# Nanobody edits against a Malvaceae lipid-transfer protein

The target is a non-specific lipid-transfer protein from Malvaceae.

Target sequence: MGLSWYLGVVGLVVLVSTASSVHGMTCQQALTELSPCGPFLRDMAPSPAAPCCTAVSDVNAAASTTQARRDLCECFEKNASAYGVKPEKAKLLPGLCGVTVPVPIDPTVNCKTIK

Starting nanobody, numbered sequentially along its chain: QVQLVESGGGPVEAGGSLRLSCAASGRNVGYLDMAWFRQAPGKEREFLSVLRSDSGSTSIADSVKGRFTMSRDPAKITVYLQMNGLKPEDTAVYYCAAYFGFISNPALAAKLALDWGQGTQVTVSS

Co-folded model of the target and the binder:
Amino acid sequence: MGLSWYLGVVGLVVLVSTASSVHGMTCQQALTELSPCGPFLRDMAPSPAAPCCTAVSDVNAAASTTQARRDLCECFEKNASAYGVKPEKAKLLPGLCGVTVPVPIDPTVNCKTIK
Amino acid sequence: QVQLVESGGGPVEAGGSLRLSCAASGRNVGYLDMAWFRQAPGKEREFLSVLRSDSGSTSIADSVKGRFTMSRDPAKITVYLQMNGLKPEDTAVYYCAAYFGFISNPALAAKLALDWGQGTQVTVSS
């Protein structure tokens, strides 16, 4: 059982237990996951990088309930302007990544209309 | 989840130098913009420097320009703050922070950090 096993077990618990399983992904977690999309969303790159598209797919899959989707929508609305996200780039992102999403990565959408 | 750990602080004599490190761990950390702040006792956190993940370019606050420089290792997981010509007024806790993207207004930067390190103390004696 030594120190190595103990550290491995504790590390795993911390990684798994930092978020509520009922509500899925937090705003901070979603923005961190989507960080590879930043250059495209700010019009600094012509297309999303592969890690960006992986993140879009993962965030979409984590947003499995209506409330989780609305929470992410509000997260994006609150943060997009401060980070210089271009709305037209955000609207294009799911399509460019081959992901059909009910959660718009679009800071102009009314989050209360998300089903 | 991103985790940030600062190191390299400690006591130093006026005129001296220190190099602070901030090690980032977690998925996609190389895509985060990184910044240095400091907080002197009884004061608000002061923005010092930001490094853009996409270009590696840096911005330095006027209060420390010419004395402090920010850099990043090739793996993009550690950022550094090189501090030269240290003064007693530089005594503070130094923090690193991570961001989704570049903050155009430094006054808002502290509010928009995705994560903070726990800080490293720098004490400059006269």

All structures and outcomes here are computed, not measured: each effect comes from comparing predicted interfaces.

## The binder's CDR3 and CDR1 loops

Which is predicted to bind more strongly, the starting design or its Phe100Leu variant? The starting design, which remains the current lead. Its Phe100, in CDR3, rests against the target's helical residues Leu31, Leu34, Ser35, Gly38 and Tyr83. With leucine, the complex cannot be modelled confidently. Leucine is also hydrophobic, but may be too small to cover this patch.

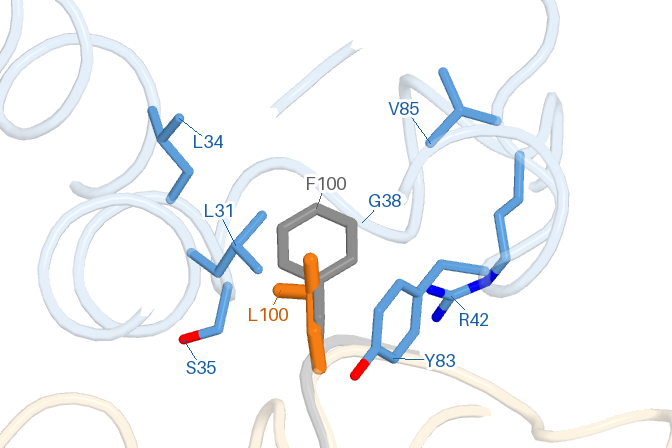
Phe100Leu near the target's Leu31, Leu34, Ser35 and Tyr83, with the old side chain gray, the new one orange and target residues blue. Only one of the repeated predictions is pictured each time, with dashes for its possible hydrogen bonds; some don't hold up in repeat predictions, and the text doesn't count them.

Would a colleague be right to expect poorer binding from Phe100Trp? Yes, the prediction agrees. Tryptophan keeps phenylalanine's contacts, reaches the target's Leu41, Arg42 and Val85, and hydrogen-bonds to its Leu31 backbone. These gains do not explain the decline, though the larger ring may fit less comfortably.

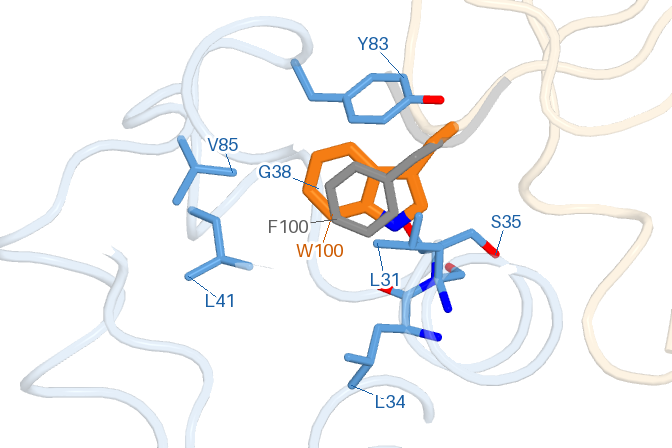
Phe100Trp with the target's Leu31, Leu34, Leu41, Tyr83 and Val85.

Is Leu32Asp an upgrade? No, it is a predicted downgrade. The binder's Leu32, in CDR1, lies against the target's Ser35, and the aspartate variant has no reliable pose. Putting a charge where a hydrocarbon packed probably costs favourable contact with water.

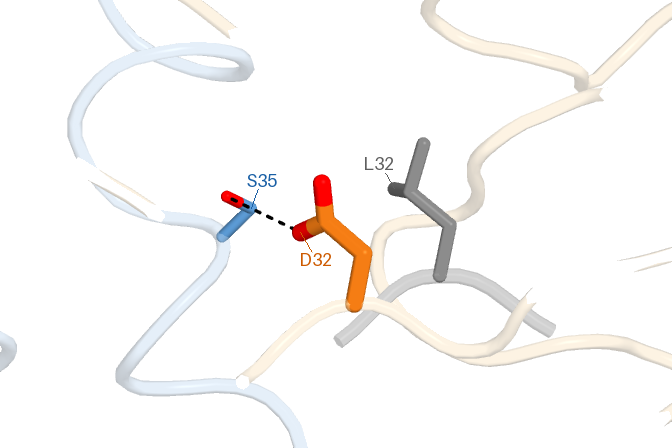
Leu32Asp beside the target's Ser35.

True or false: Leu114Arg weakens predicted binding. True, and by a lot. Leu114, in CDR3, touches the target's Leu31 and hydrogen-bonds through its backbone to the target's Gln28. With arginine, the binder's placement becomes uncertain, suggesting that a long, charged side chain suits this hydrophobic contact poorly.

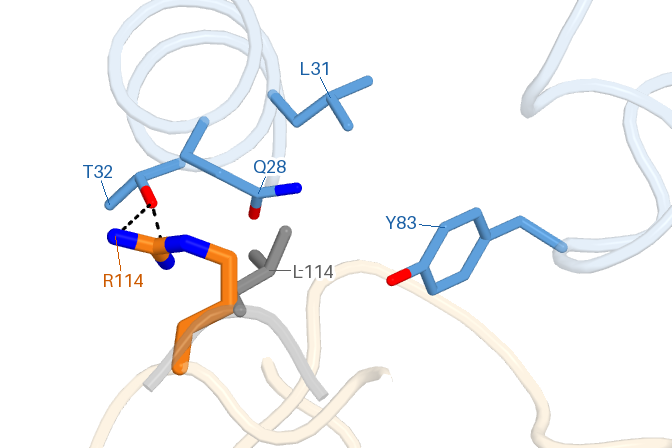
Leu114Arg near the target's Gln28, Leu31, Thr32 and Tyr83.

Does Arg27Asp favour or disfavour complex formation? It is predicted to disfavour it. Arg27, in CDR1, forms salt bridges with the target's Glu33 and Asp58. No dependable complex emerges with aspartate, which would presumably be repelled by those two acids.

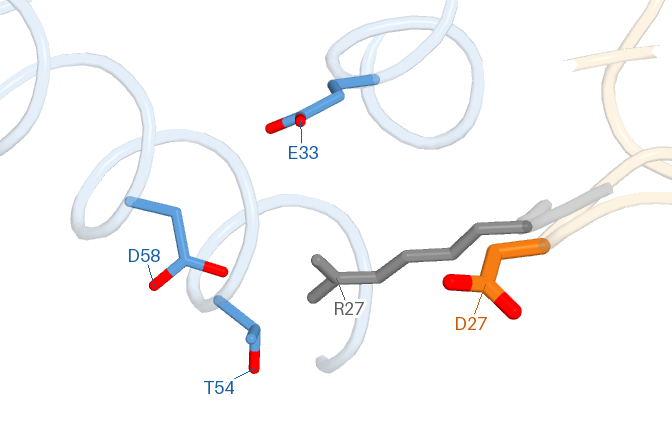
Arg27Asp with the target's Glu33, Thr54 and Asp58.

Rank Leu112Tyr against the current lead: which is expected to bind more strongly? The variant, which becomes the lead. At this CDR3 position, tyrosine keeps leucine's contact with the target's Ala82 and its backbone hydrogen bond to the target's Tyr83, and now also packs against Tyr83. The broad ring plausibly covers this helix better.

Elsewhere, the binder's Ile103 reaches the target's Ala82, and the backbone of Phe100 bonds to the target's Arg42. The binder's Asn28 loses its hydrogen bonds to the target's Glu33 and Ser35.

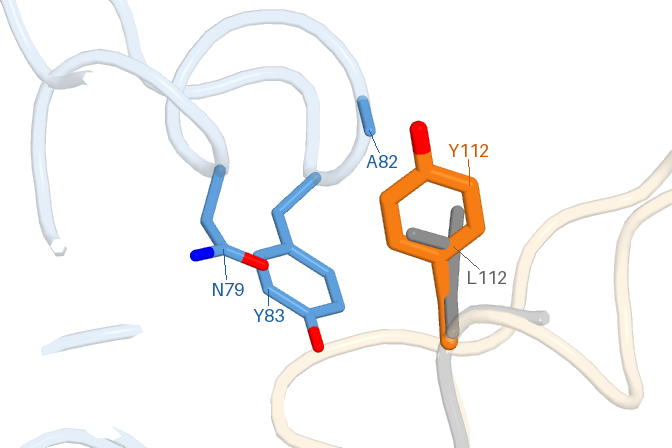
Leu112Tyr beside the target's Asn79, Ala82 and Tyr83.

## Contacts along the target's helices

Is it true that Asp54Glu should bind more poorly than the current lead? No, predicted binding is comparable, and the lead stays. Asp54, in CDR2, only grazes the target's Met44. The longer glutamate meets the target's Pro39 and Met44 and forms a salt bridge with its Arg42. An exposed charge pair may gain little, since water competes for both partners.

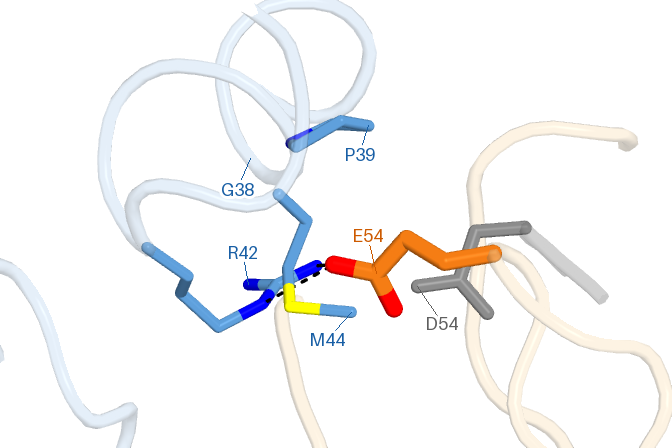
Asp54Glu with the target's Gly38, Pro39, Arg42 and Met44.

Does Phe100Met improve on the current lead? No, it is modelled as a step down. Methionine keeps most of phenylalanine's contacts, including the backbone bond to the target's Arg42, but no longer touches its Gly38. Taken with leucine and tryptophan, this suggests that the patch prefers a rigid ring of phenylalanine's size.

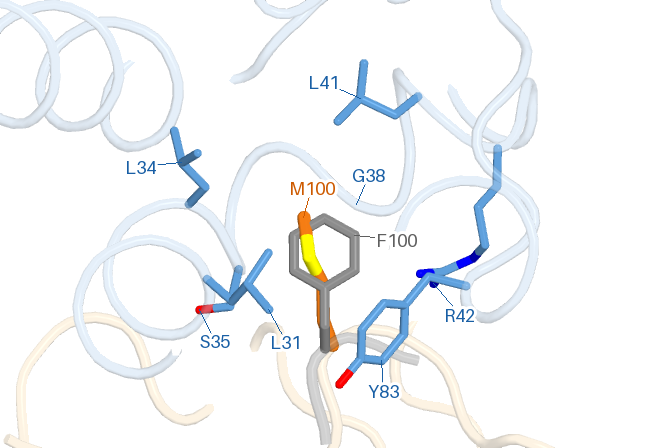
Phe100Met near the target's Leu31, Leu34, Ser35, Gly38 and Tyr83.

True or false: Tyr31Ser makes a weaker binder in the prediction. True, a far weaker one. The binder's Tyr31, in CDR1, spans the target's Ser35, Pro36 and Pro51, whereas the serine variant cannot be placed with confidence. Aromatic rings pack well against proline, and serine is probably too short to substitute.

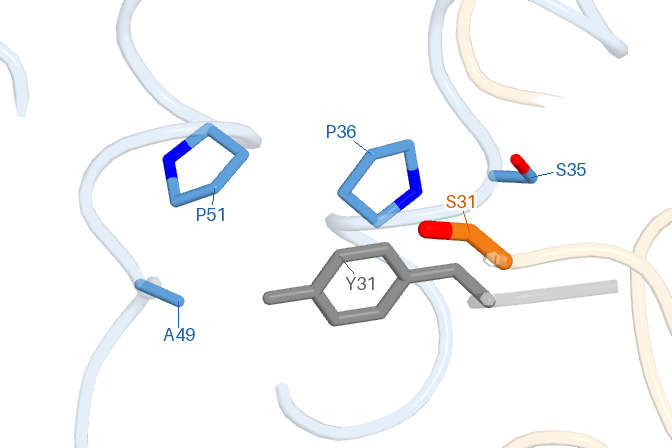
Tyr31Ser with the target's Ser35, Pro36, Ala49 and Pro51.

Is complex formation favoured or disfavoured by Asp115His? Strongly favoured in the prediction, so the lead now carries it along with Tyr112. Asp115, in CDR3, scarcely reaches the target's Gln28. Histidine packs against the target's Gln28 and Thr32 and hydrogen-bonds to Thr32. A polar ring seems well suited here, offering both a flat surface and a bonding partner. The binder's Asp54 also gains a salt bridge with the target's Arg42.

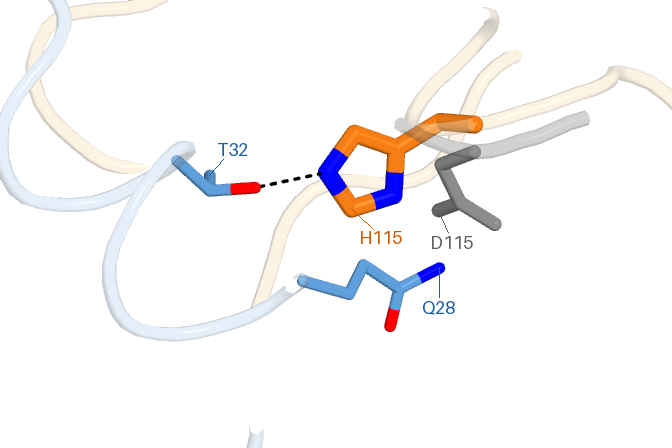
Asp115His beside the target's Gln28 and Thr32.

## CDR2 and the flanking contacts

With His115 in place, which should bind more strongly, the current lead or its Asp54Glu variant? Neither; they look equivalent in the prediction, and the lead stays. Asp54 now touches the target's Pro39 and Met44 and pairs with its Arg42, while glutamate keeps only the Pro39 contact. Gaining this salt bridge earlier and losing it now both make little difference, so it probably contributes little.

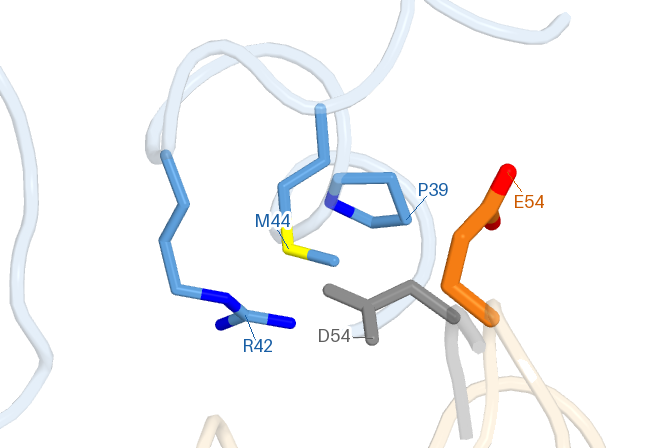
Asp54Glu with the target's Pro39, Arg42 and Met44.

Suppose a colleague expects Ser53Pro to bind more poorly: does the prediction agree? It does. Ser53, in CDR2, just brushes the target's Arg42, and proline makes no lasting contact. So small a loss hardly explains the result; proline may instead constrain the loop's backbone unfavourably.

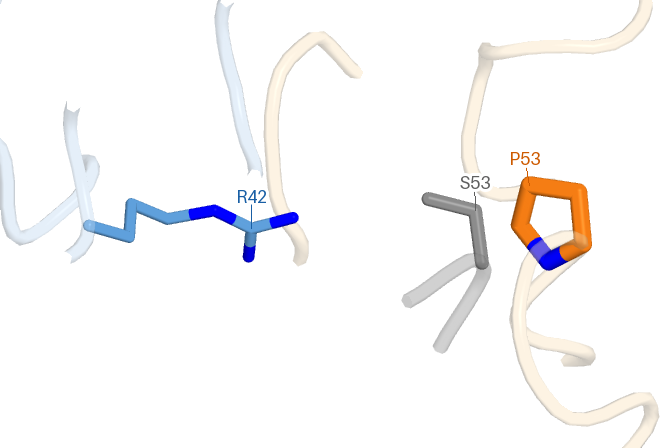
Ser53Pro near the target's Arg42.

Is Tyr31His an upgrade? No, predicted binding falls. In the current lead, Tyr31 covers the target's Ser35, Pro36 and Pro39, but histidine misses Pro39. The binder's Asn28 regains its bond to the target's Glu33 backbone, while the binder's Val2 leaves the target's Thr32 and the Asp54 salt bridge disappears. Like serine, the smaller, more polar ring probably offers the prolines too little surface.

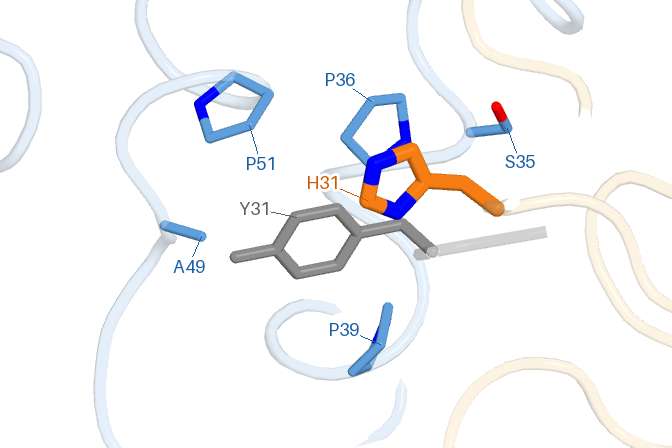
Tyr31His with the target's Ser35, Pro36, Pro39, Ala49 and Pro51.

True or false: Leu114Phe lowers predicted affinity. True, and sharply. Leucine's packing against the target's Leu31 and its backbone bond to Gln28 give way to an uncertain pose. Phenylalanine is hydrophobic too, so size and shape appear to matter here.

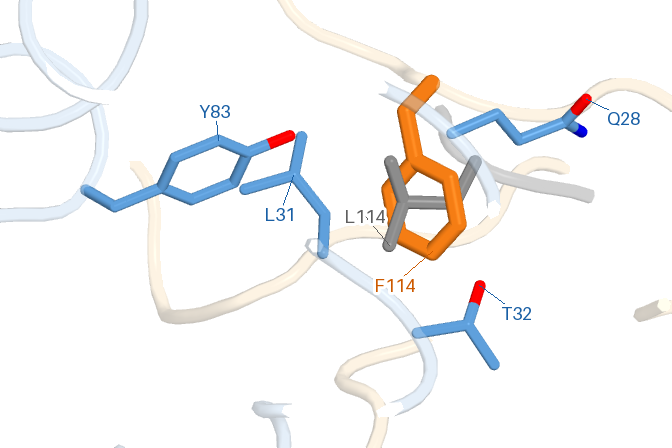
Leu114Phe near the target's Gln28, Leu31, Thr32 and Tyr83.

Does Leu114Arg favour or disfavour the complex now that His115 sits next door? It is again predicted to disfavour it strongly. The lead's contacts with the target's Gln28 and Leu31 have no trustworthy counterpart in the variant. Both replacements at 114 are larger than leucine, which points to limited room.

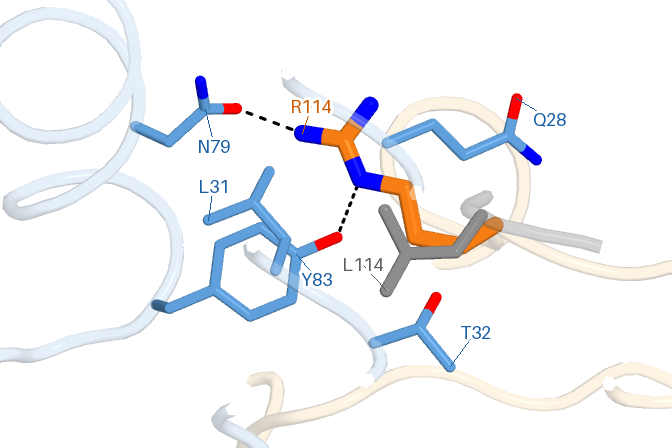
Leu114Arg with the target's Gln28, Leu31, Thr32, Asn79 and Tyr83.

Which ranks higher for predicted binding, Asp54Tyr or the current lead? The variant, which takes over as lead. Tyrosine gives up aspartate's salt bridge with the target's Arg42, keeps the contacts with Pro39 and Met44, and extends to Ala45 in the target's loop. This largely nonpolar surface seems to suit a ring better than either acid.

The target's Arg42 now pairs with the binder's Asp33 and bonds to the backbone of Phe102 instead of Phe100. The binder's Tyr31 also reaches the target's Ala49, so part of the gain may come from these shifts.

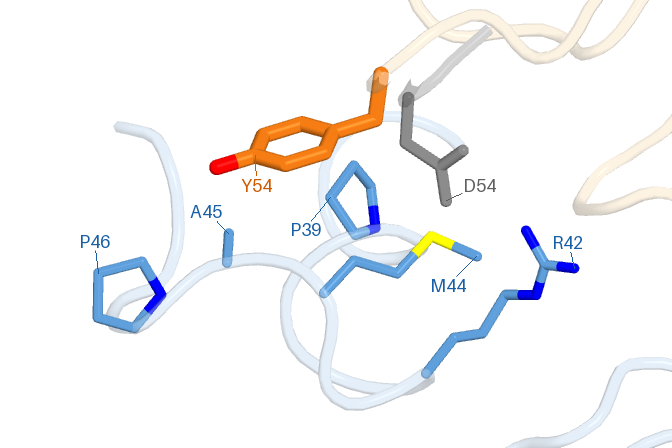
Asp54Tyr beside the target's Pro39, Arg42, Met44, Ala45 and Pro46.

Would you be right to expect poorer binding from Tyr31Trp? No, it is predicted to be comparable, and the lead keeps tyrosine. Both rings contact the target's Ser35, Pro36 and Ala49, with tryptophan trading Pro51 for Pro39. Either large aromatic apparently supplies the coverage that serine and histidine lack.

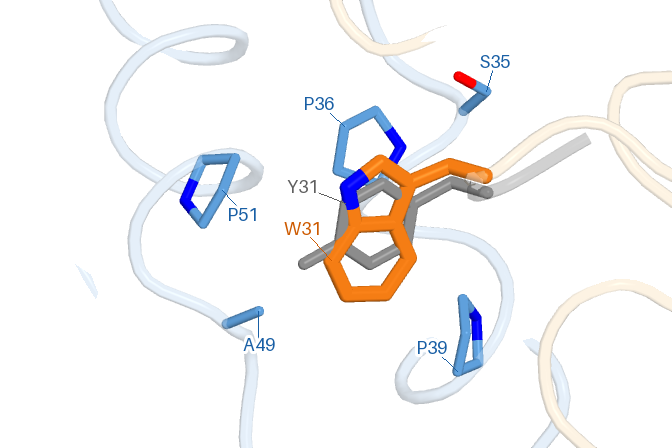
Tyr31Trp with the target's Ser35, Pro36, Pro39, Ala49 and Pro51.

## The whole interface

The best design carries Leu112Tyr, Asp115His and Asp54Tyr. Its interface is modelled with confidence, and it is predicted to bind far better than the starting nanobody.

Final sequence: QVQLVESGGGPVEAGGSLRLSCAASGRNVGYLDMAWFRQAPGKEREFLSVLRSYSGSTSIADSVKGRFTMSRDPAKITVYLQMNGLKPEDTAVYYCAAYFGFISNPALAAKYALHWGQGTQVTVSS

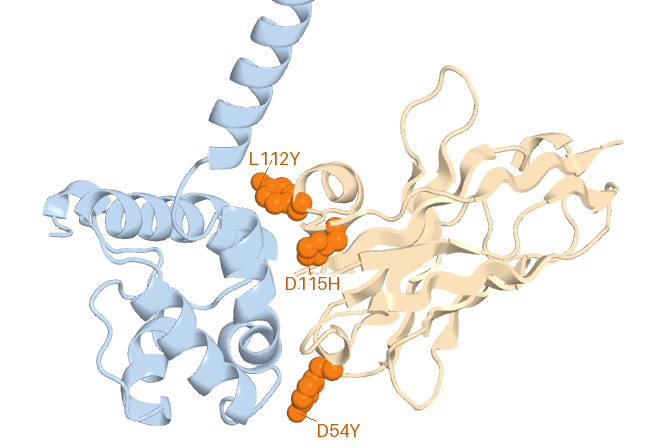
The final complex, with the target pale blue, the binder pale orange and the side chains that differ from the start as orange spheres.

What does this target want from a binder? The predictions favour rings laid over its helices and the adjoining loop. In CDR3, that means phenylalanine at 100 on the target's patch from Leu31 to Gly38, tyrosine at 112 against its Ala82 and Tyr83, and histidine at 115 against its Gln28 and Thr32. The target's proline-rich surface is best served by tyrosine or tryptophan at binder position 31 and tyrosine at 54. The predictions also favour keeping leucine at binder positions 32 and 114, and arginine at 27 facing the target's Glu33.

They argue against a larger side chain at 114, a smaller one at 31, an acid at 27 or 32, proline at 53, and leucine, methionine or tryptophan at 100. Extra contacts alone do not ensure better predicted binding; the side chain's size, shape and chemistry need to suit the surface it meets.